Scientist: The binder covers a loop-rich surface of SixA, a phosphohistidine phosphatase from a Micrarchaeota archaeon, where histidines and charged side chains lie beside a nonpolar patch.

The target is: MEIYLVQHGEAKPEEEDTERPLSPRGMKETSDIAKKLSFVIQRIPNKIFHSPKLRARQTAEILAKSLNCKTGEIEGLKPLDDPSIIKDKLSSLDSSGTYFFVGHLPNLEKLSSLLLYGTSGKPFVAFRNSAPLCITHRDGTWKLKYYFLPELL

The starting minibinder is: MSEAERLRREVALLDYQIRDLKNELSTLWDILPEEEEADDGDDGEEARKRRRQRRRKIRRAEELKAQIKKLEKPLRRAEAELAEVESQ

Predicted structure:
């Protein structure tokens, strides 16, 4: 199994729009990253999951357009959700599949720590808006494969 | 080092600083509404501690907004100068 953890793109502040949609910069950055990722990714993702927040859904939809796959809302990706919610759902997914999870901090920080070294207590990934963290499950363990940082592209 | 190279490095540094501040601000804006939804209105010492911590996060968010705004003017100027040099 291969998964991508993605912090939603840059969103408008609440005082500008209470729904906090992606900003024009957030939409452009996400689109640019999605296009570049489409040249690196070897398989069409089985699904791009996202939190119920508008900014996460919009991020997932931009990714899905470039990666030619479908999106869906999933429980467990809200900012303060327990990372074990998503971890436990991974066992029901295709073990040879590729999945994206678009969410928020600190949930994604905790989830990455829980999968990679068995505890959610200390974050060690410096997440950036729209930048996907790719991790893979092999031989009973999760391993970091790559982190696709926009400033490196 | 050429003028264009110096300006590219200046733009990259300012952009990195702004991205770092914006990422912290984005995290606070994600957390604060979720904490308010979970607040049960309890009036114990732990609840008062949580409300004090929440007020600190709100102040930190305002500080971050001000820091970002302070860096945006020099970034725009550096970008404009770079565009002028590269058009020649």
């Amino acid at each position: 199994m291969e998964i991508y953890l993605v912090q939603h793109g840059e969103a408008k502040p609440e005082e500008e729009d209470t729904e906090r949609p992606l900003s024009p910069r957030g939409m452009k950055e996400t689109s640019d990253i999605a296009k570049k990722l489409s040249f690196v990714i070897q398989r069409i993702p089985n699904k791009i999951f996202h939190s119920p927040k508008l900014r996460a859904r919009q991020t997932a939809e931009i990714l899905a357009k470039s990666l030619n796959c479908k999106t869906g809302e999933i429980e467990g990706l809200k900012p303060l959700d327990d990372p074990s919610i998503i971890k436990d759902k991974l066992s029901s997914l295709d073990s040879s599949g590729t999945y994206f999870f678009v969410g928020h901090l600190p949930n994604l920080e905790k989830l990455s720590s829980l999968l990679l070294y068995g505890t959610s207590g200390k974050p060690f990934v410096a997440f950036r808006n729209s930048a996907p963290l790719c991790i893979t499950h092999r031989d009973g363990t999760w391993k970091l494969k790559y982190y696709f940082l926009p400033e490196l592209l | 080092m050429s003028e264009a190279e110096r300006l590219r490095r200046e733009v990259a540094l300012l952009d990195y600083q702004i991205r770092d501040l914006k990422n912290e601000l984005s995290t606070l804006w994600d957390i604060l509404p979720e904490e308010e939804e979970a607040d049960d209105g309890d009036d114990g010492e732990e609840a008062r501690k949580r409300r004090r911590q929440r007020r600190r996060k709100i102040r930190r968010a305002e500080e971050l907004k001000a820091q970002i705004k302070k860096l945006e003017k020099p970034l725009r100027r550096a970008e404009a100068e770079l565009a002028e040099v590269e058009s020649q």

Colleague: Its first helix supplies nearly all the contacts. Every structure and outcome here is inferred from a prediction, not measured.

Scientist: What does N23W+D30T do?

Colleague: It is predicted to impair binding severely, leaving no reliable pose. In the parent's first helix, Asn23 hydrogen-bonds to target Gln7 and the Phe127 backbone. Binder Asp30 forms salt bridges with target Arg20 and Arg55, and hydrogen bonds with His8 and His104. Either loss could matter.

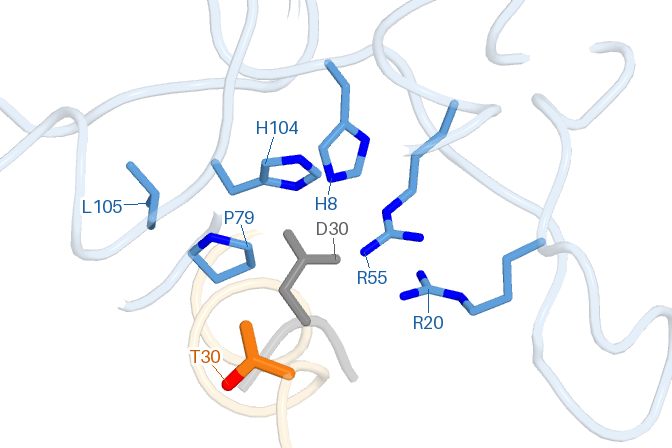
D30T laid onto the parent's pose, with the old side chain gray, the new one orange, and target residues including Arg20, Arg55 and His104 blue. These views use one predicted model apiece and draw its polar contacts as dashes; the text goes by what most predictions agree on, which may be fewer bonds.

Scientist: And R19V+E34T+E35D?

Colleague: That candidate is far less likely to bind, by the model, and its placement is uncertain. It removes salt bridges from binder Arg19 to target Glu151 and from binder Glu34 to target Lys53, but no single substitution can be blamed.

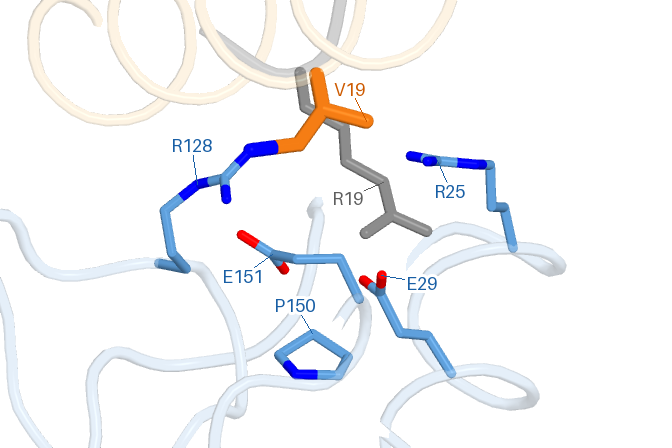
R19V near target Arg25, Glu29 and Glu151.

Scientist: How about Y16Q+D30G+K65R?

Colleague: It is computed to be highly unfavorable, with no dependable pose. Binder Tyr16 only grazes target Arg128, and arginine keeps the charge that Lys65, on the second helix, offers target Glu15. I suspect Gly30, which lacks the carboxylate and favors helices poorly.

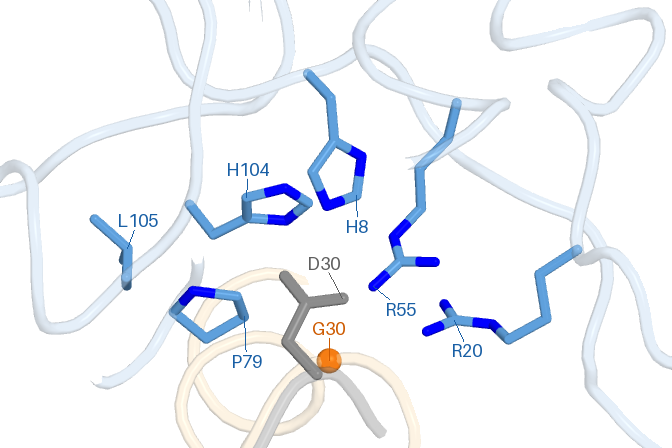
D30G on the parent's pose, with target His8, Arg20 and Arg55.

Scientist: What about R19E+D20S+D30Q?

Colleague: This is expected to be a much weaker binder, and it cannot be placed confidently. Binder Asp20 hardly meets the target. The likelier costs are an acid facing target Glu151 and a neutral residue facing target Arg20 and Arg55.

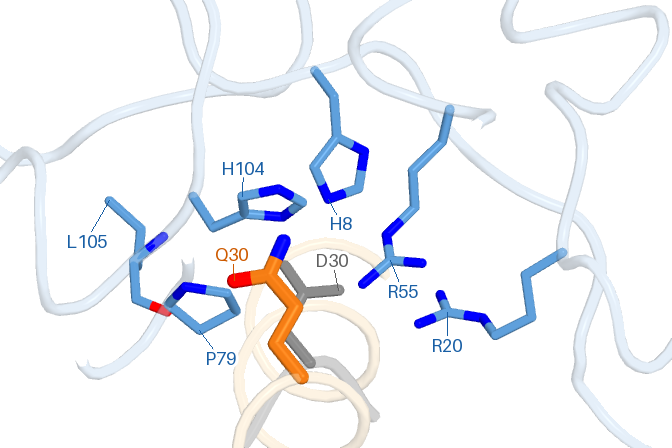
D30Q on the parent's pose, with target Arg20, Arg55 and His104.

Scientist: Next is N23V+W29T+D30M.

Colleague: It is predicted to destabilize the complex greatly, and no clear pose emerges. Nonpolar side chains cannot reproduce the hydrogen bonds of binder Asn23 and Asp30. Binder Trp29 also loses the ring that rests against target Pro13 and Arg20, so the causes are entangled.

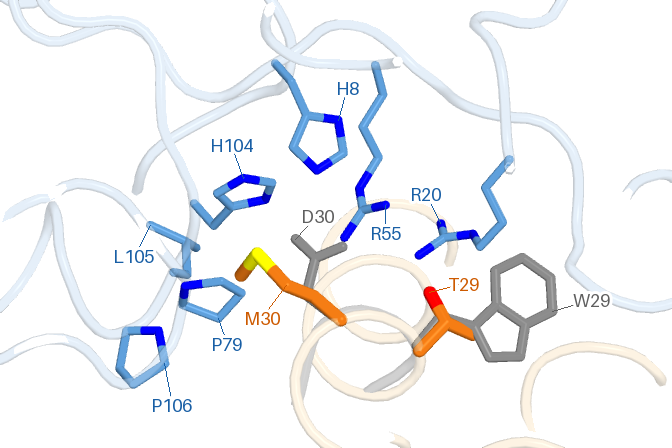
D30M and W29T on the parent's pose, with target His8, Arg20 and Arg55.

Scientist: What does E35K do alone?

Colleague: By the model, it is much less likely to bind. Binder Glu35 just brushes target Leu80, and the candidate has no trustworthy pose, so the contacts don't explain this.

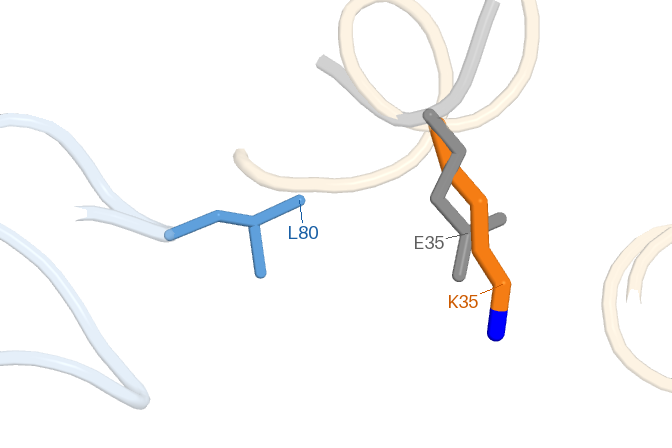
E35K beside target Leu80.

Scientist: And I31K+E34R?

Colleague: The pair is computed to be strongly unfavorable, with the pose unresolved. Binder Ile31 sits against target Leu80 and Pro106, a nonpolar spot that probably suits lysine poorly. Binder Arg34 would also face target Lys53 with a like charge.

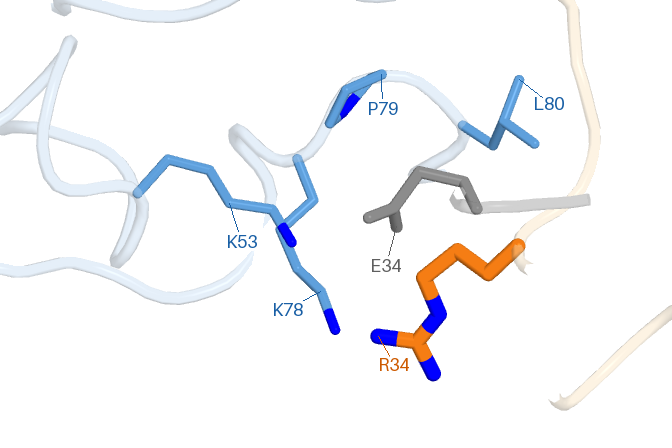
E34R on the parent's pose, with target Lys53, Pro79 and Leu80.

Scientist: How does D30N+I31Y fare?

Colleague: It is predicted to impair binding sharply, without a settled pose. Asparagine keeps the shape of binder Asp30 but not its charge, while tyrosine may crowd target Leu80 and Pro106.

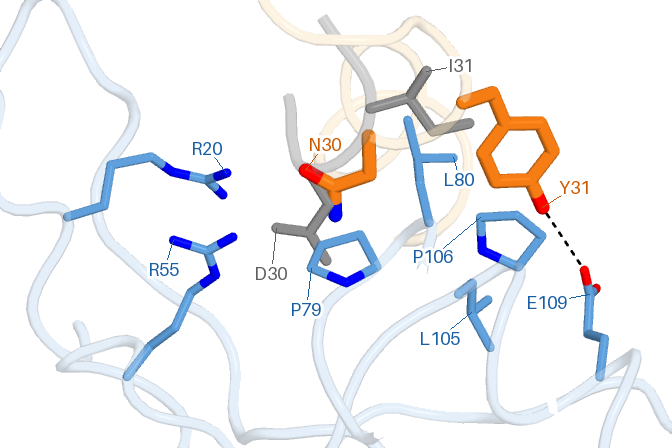
D30N and I31Y near target Arg20, Arg55, Leu80 and Pro106.

Scientist: What about E34H?

Colleague: That is expected to be a far weaker binder. Binder Glu34 lies against target Pro79 and Leu80 while pairing with Lys53. A ring may fit badly there, but without a reliable pose that is a guess.

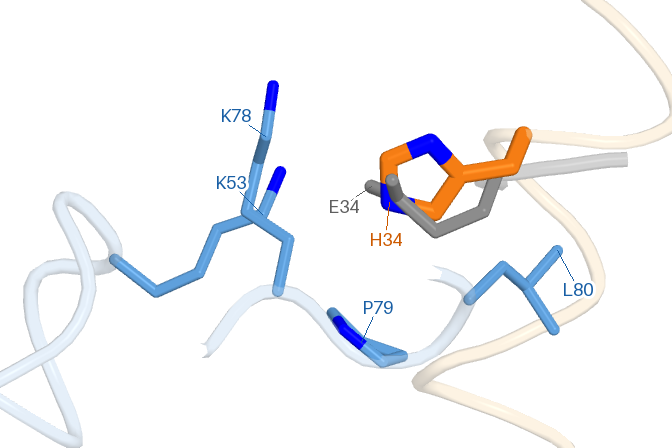
E34H near target Lys53, Pro79 and Leu80.

Scientist: And Y16R+E34A+A38M?

Colleague: Predicted binding is about unchanged, so the parent stays. Binder Arg16 makes no lasting contact. Binder Ala34 loses the bridge to target Lys53 but still touches Leu80, which binder Met38 now reaches too. The bridge seems dispensable here, though methionine may be compensating.

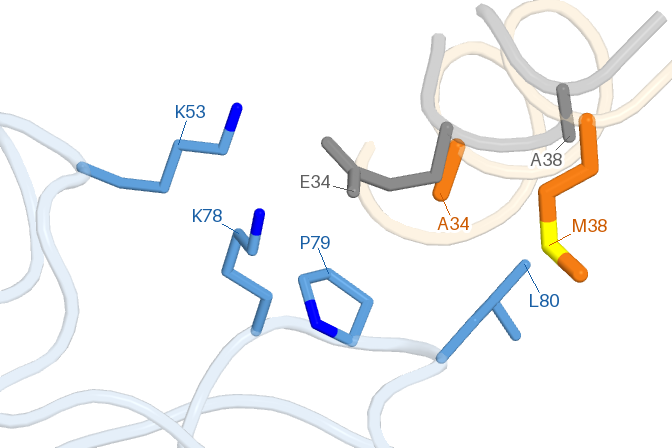
E34A and A38M near target Lys53 and Leu80.

Scientist: What happens with N23M+S26A+K65L?

Colleague: The set is predicted to destabilize the complex badly, leaving its arrangement uncertain. Binder Ser26 touches the target only lightly, so the likelier losses are binder Asn23's hydrogen bonds and binder Lys65's bridge to target Glu15.

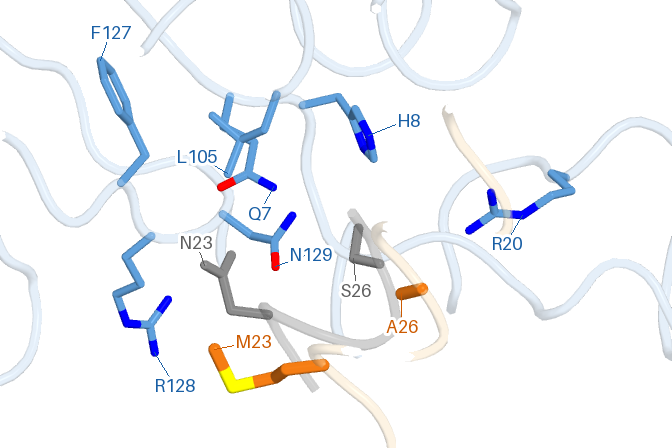
N23M and S26A near target Gln7, Arg20 and Phe127.

Scientist: And I31W+K65N?

Colleague: This candidate is far less likely to bind, by the model, and finds no convincing pose. Tryptophan may be too bulky for target Leu80 and Pro106, but the pairing with target Glu15 goes too, so position 31 remains untested alone.

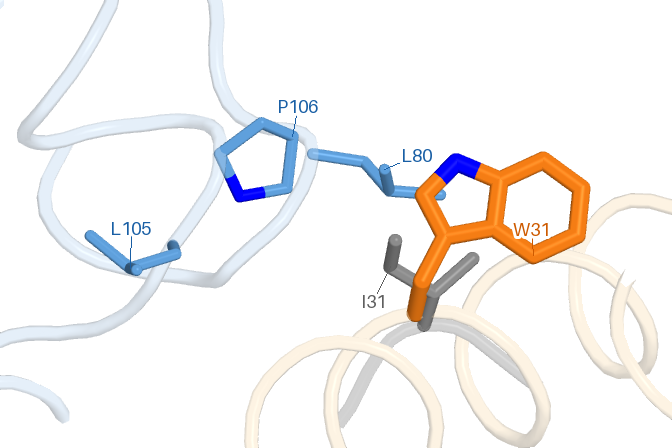
I31W near target Leu80, Leu105 and Pro106.

Scientist: What does D30Q do by itself?

Colleague: It is computed to be very unfavorable, again without a dependable pose. This isolates binder Asp30. Glutamine can hydrogen-bond but is longer and neutral, suggesting that target Arg20 and Arg55 need a compact acid, consistent with every other replacement here.

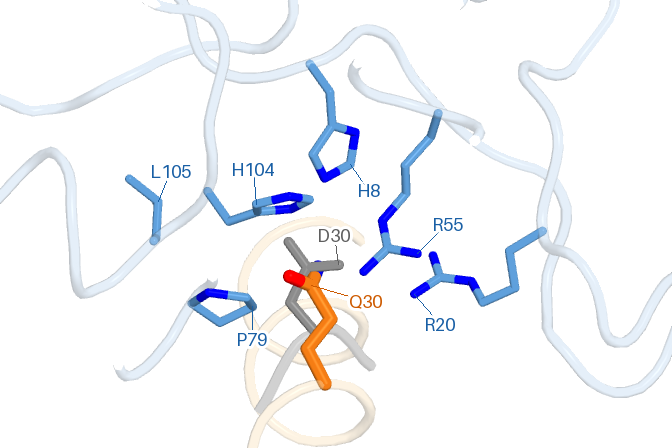
D30Q with target His8, Arg20, Arg55 and His104.

Scientist: How about R19A+S26D+L32Y?

Colleague: It is expected to be a weaker binder. Binder Asp26 gains a bridge to target Arg20 and a hydrogen bond to Asn129, while binder Tyr32 makes no steady contact. However, binder Ala19 cannot pair with target Glu151, and binder Asp15 loses target Arg25. Binder Glu34 gains target Arg55 but leaves Pro79 and Leu80. The losses apparently outweigh the gains.

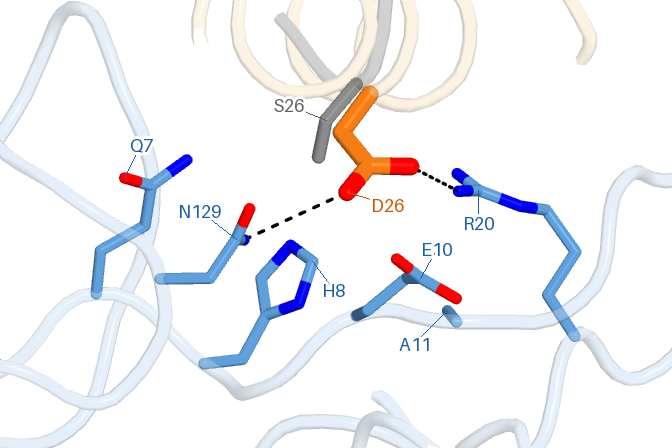
S26D near target Arg20 and Asn129.

Scientist: And L25R?

Colleague: It is predicted to improve binding, and becomes the parent. Binder Leu25, in the first helix, had no steady partner, whereas arginine bridges to target Glu15, plausibly explaining the gain. Binder Ser26 now hydrogen-bonds to target Arg20, and binder Trp29 shifts its packing from target Pro13 and Arg20 to Glu14.

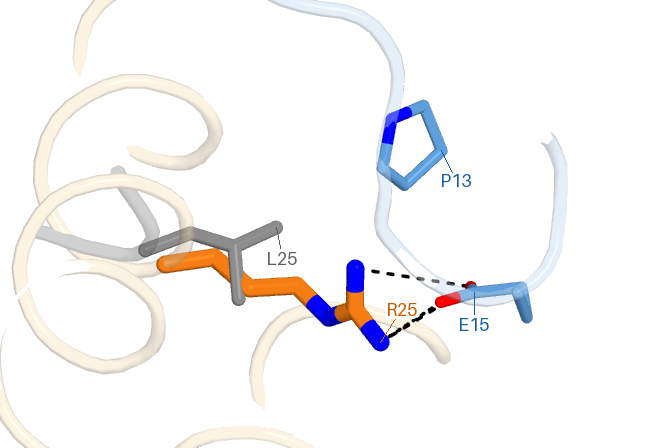
L25R near target Pro13 and Glu15.

Scientist: What does W29T+P33H+E34A do to that parent?

Colleague: The combination is computed to be favorable, and all three are carried forward. Binder Thr29 rests on target Arg20 instead of Glu14, which accepts a place in a hydrogen bond with binder His33, where proline made no steady contact. Binder Ala34 keeps target Leu80 but gives up Lys53 and Pro79. Removing proline may also steady the helix, though no substitution earns separate credit.

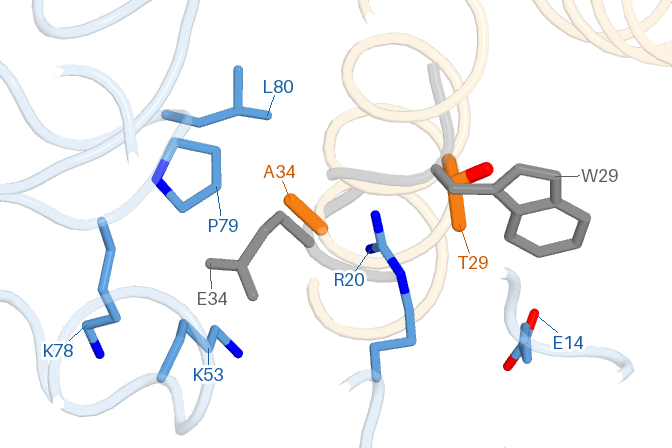
E34A and W29T near target Glu14, Arg20 and Leu80.

Scientist: And Y16G+L32V?

Colleague: That candidate is more likely to bind, by the model, so both are kept. Binder Tyr16, which lay against target Arg128 in this parent, loses that contact as glycine. Binder position 32 has no steady partner either way, and binder Thr29 leaves target Arg20. The contacts don't explain the gain.

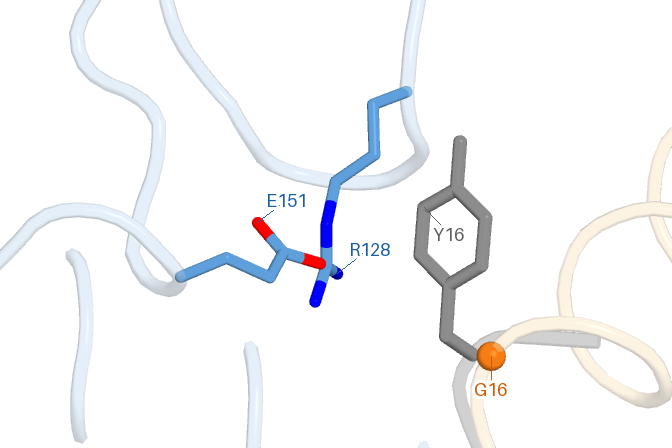
Y16G near target Arg128 and Glu151.

Scientist: Which design comes out best overall?

Colleague: That one, carrying Y16G+L25R+W29T+L32V+P33H+E34A. It has a confident predicted interface and is expected to be a much stronger binder than the start.

Its sequence is: MSEAERLRREVALLDGQIRDLKNERSTLTDIVHAEEEADDGDDGEEARKRRRQRRRKIRRAEELKAQIKKLEKPLRRAEAELAEVESQ

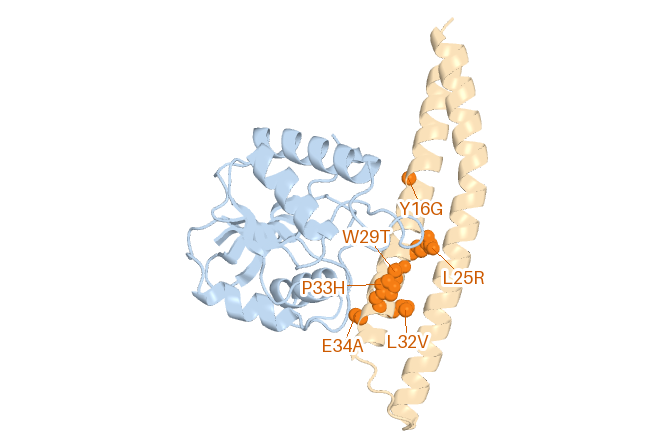
The final complex, with the target pale blue, the binder pale orange, and side chains that differ from the start as orange spheres.

Scientist: So what does this target want from a binder?

Colleague: The predictions favor a short acid at binder position 30, facing target Arg20 and Arg55, and arginine at binder position 25, reaching target Glu15. Single substitutions support both.

With less direct evidence, they favor keeping binder Asn23 for target Gln7 and Phe127, and a medium nonpolar side chain like binder Ile31 for target Leu80 and Pro106. Around that core, binder Ser26 and His33 hydrogen-bond to target Arg20 and Glu14. Complementary charges complete the rim: binder Asp15 with target Arg25, binder Arg19 with target Glu29 and Glu151, binder Lys22 with target Glu10, and binder Lys65 with target Glu15.

Binder position 34 accommodates glutamate or, alongside other substitutions, alanine. The predictions argue against histidine there, lysine at 35 and any neutral replacement of Asp30, and more tentatively against charge or bulky rings at 31 and nonpolar residues at 23.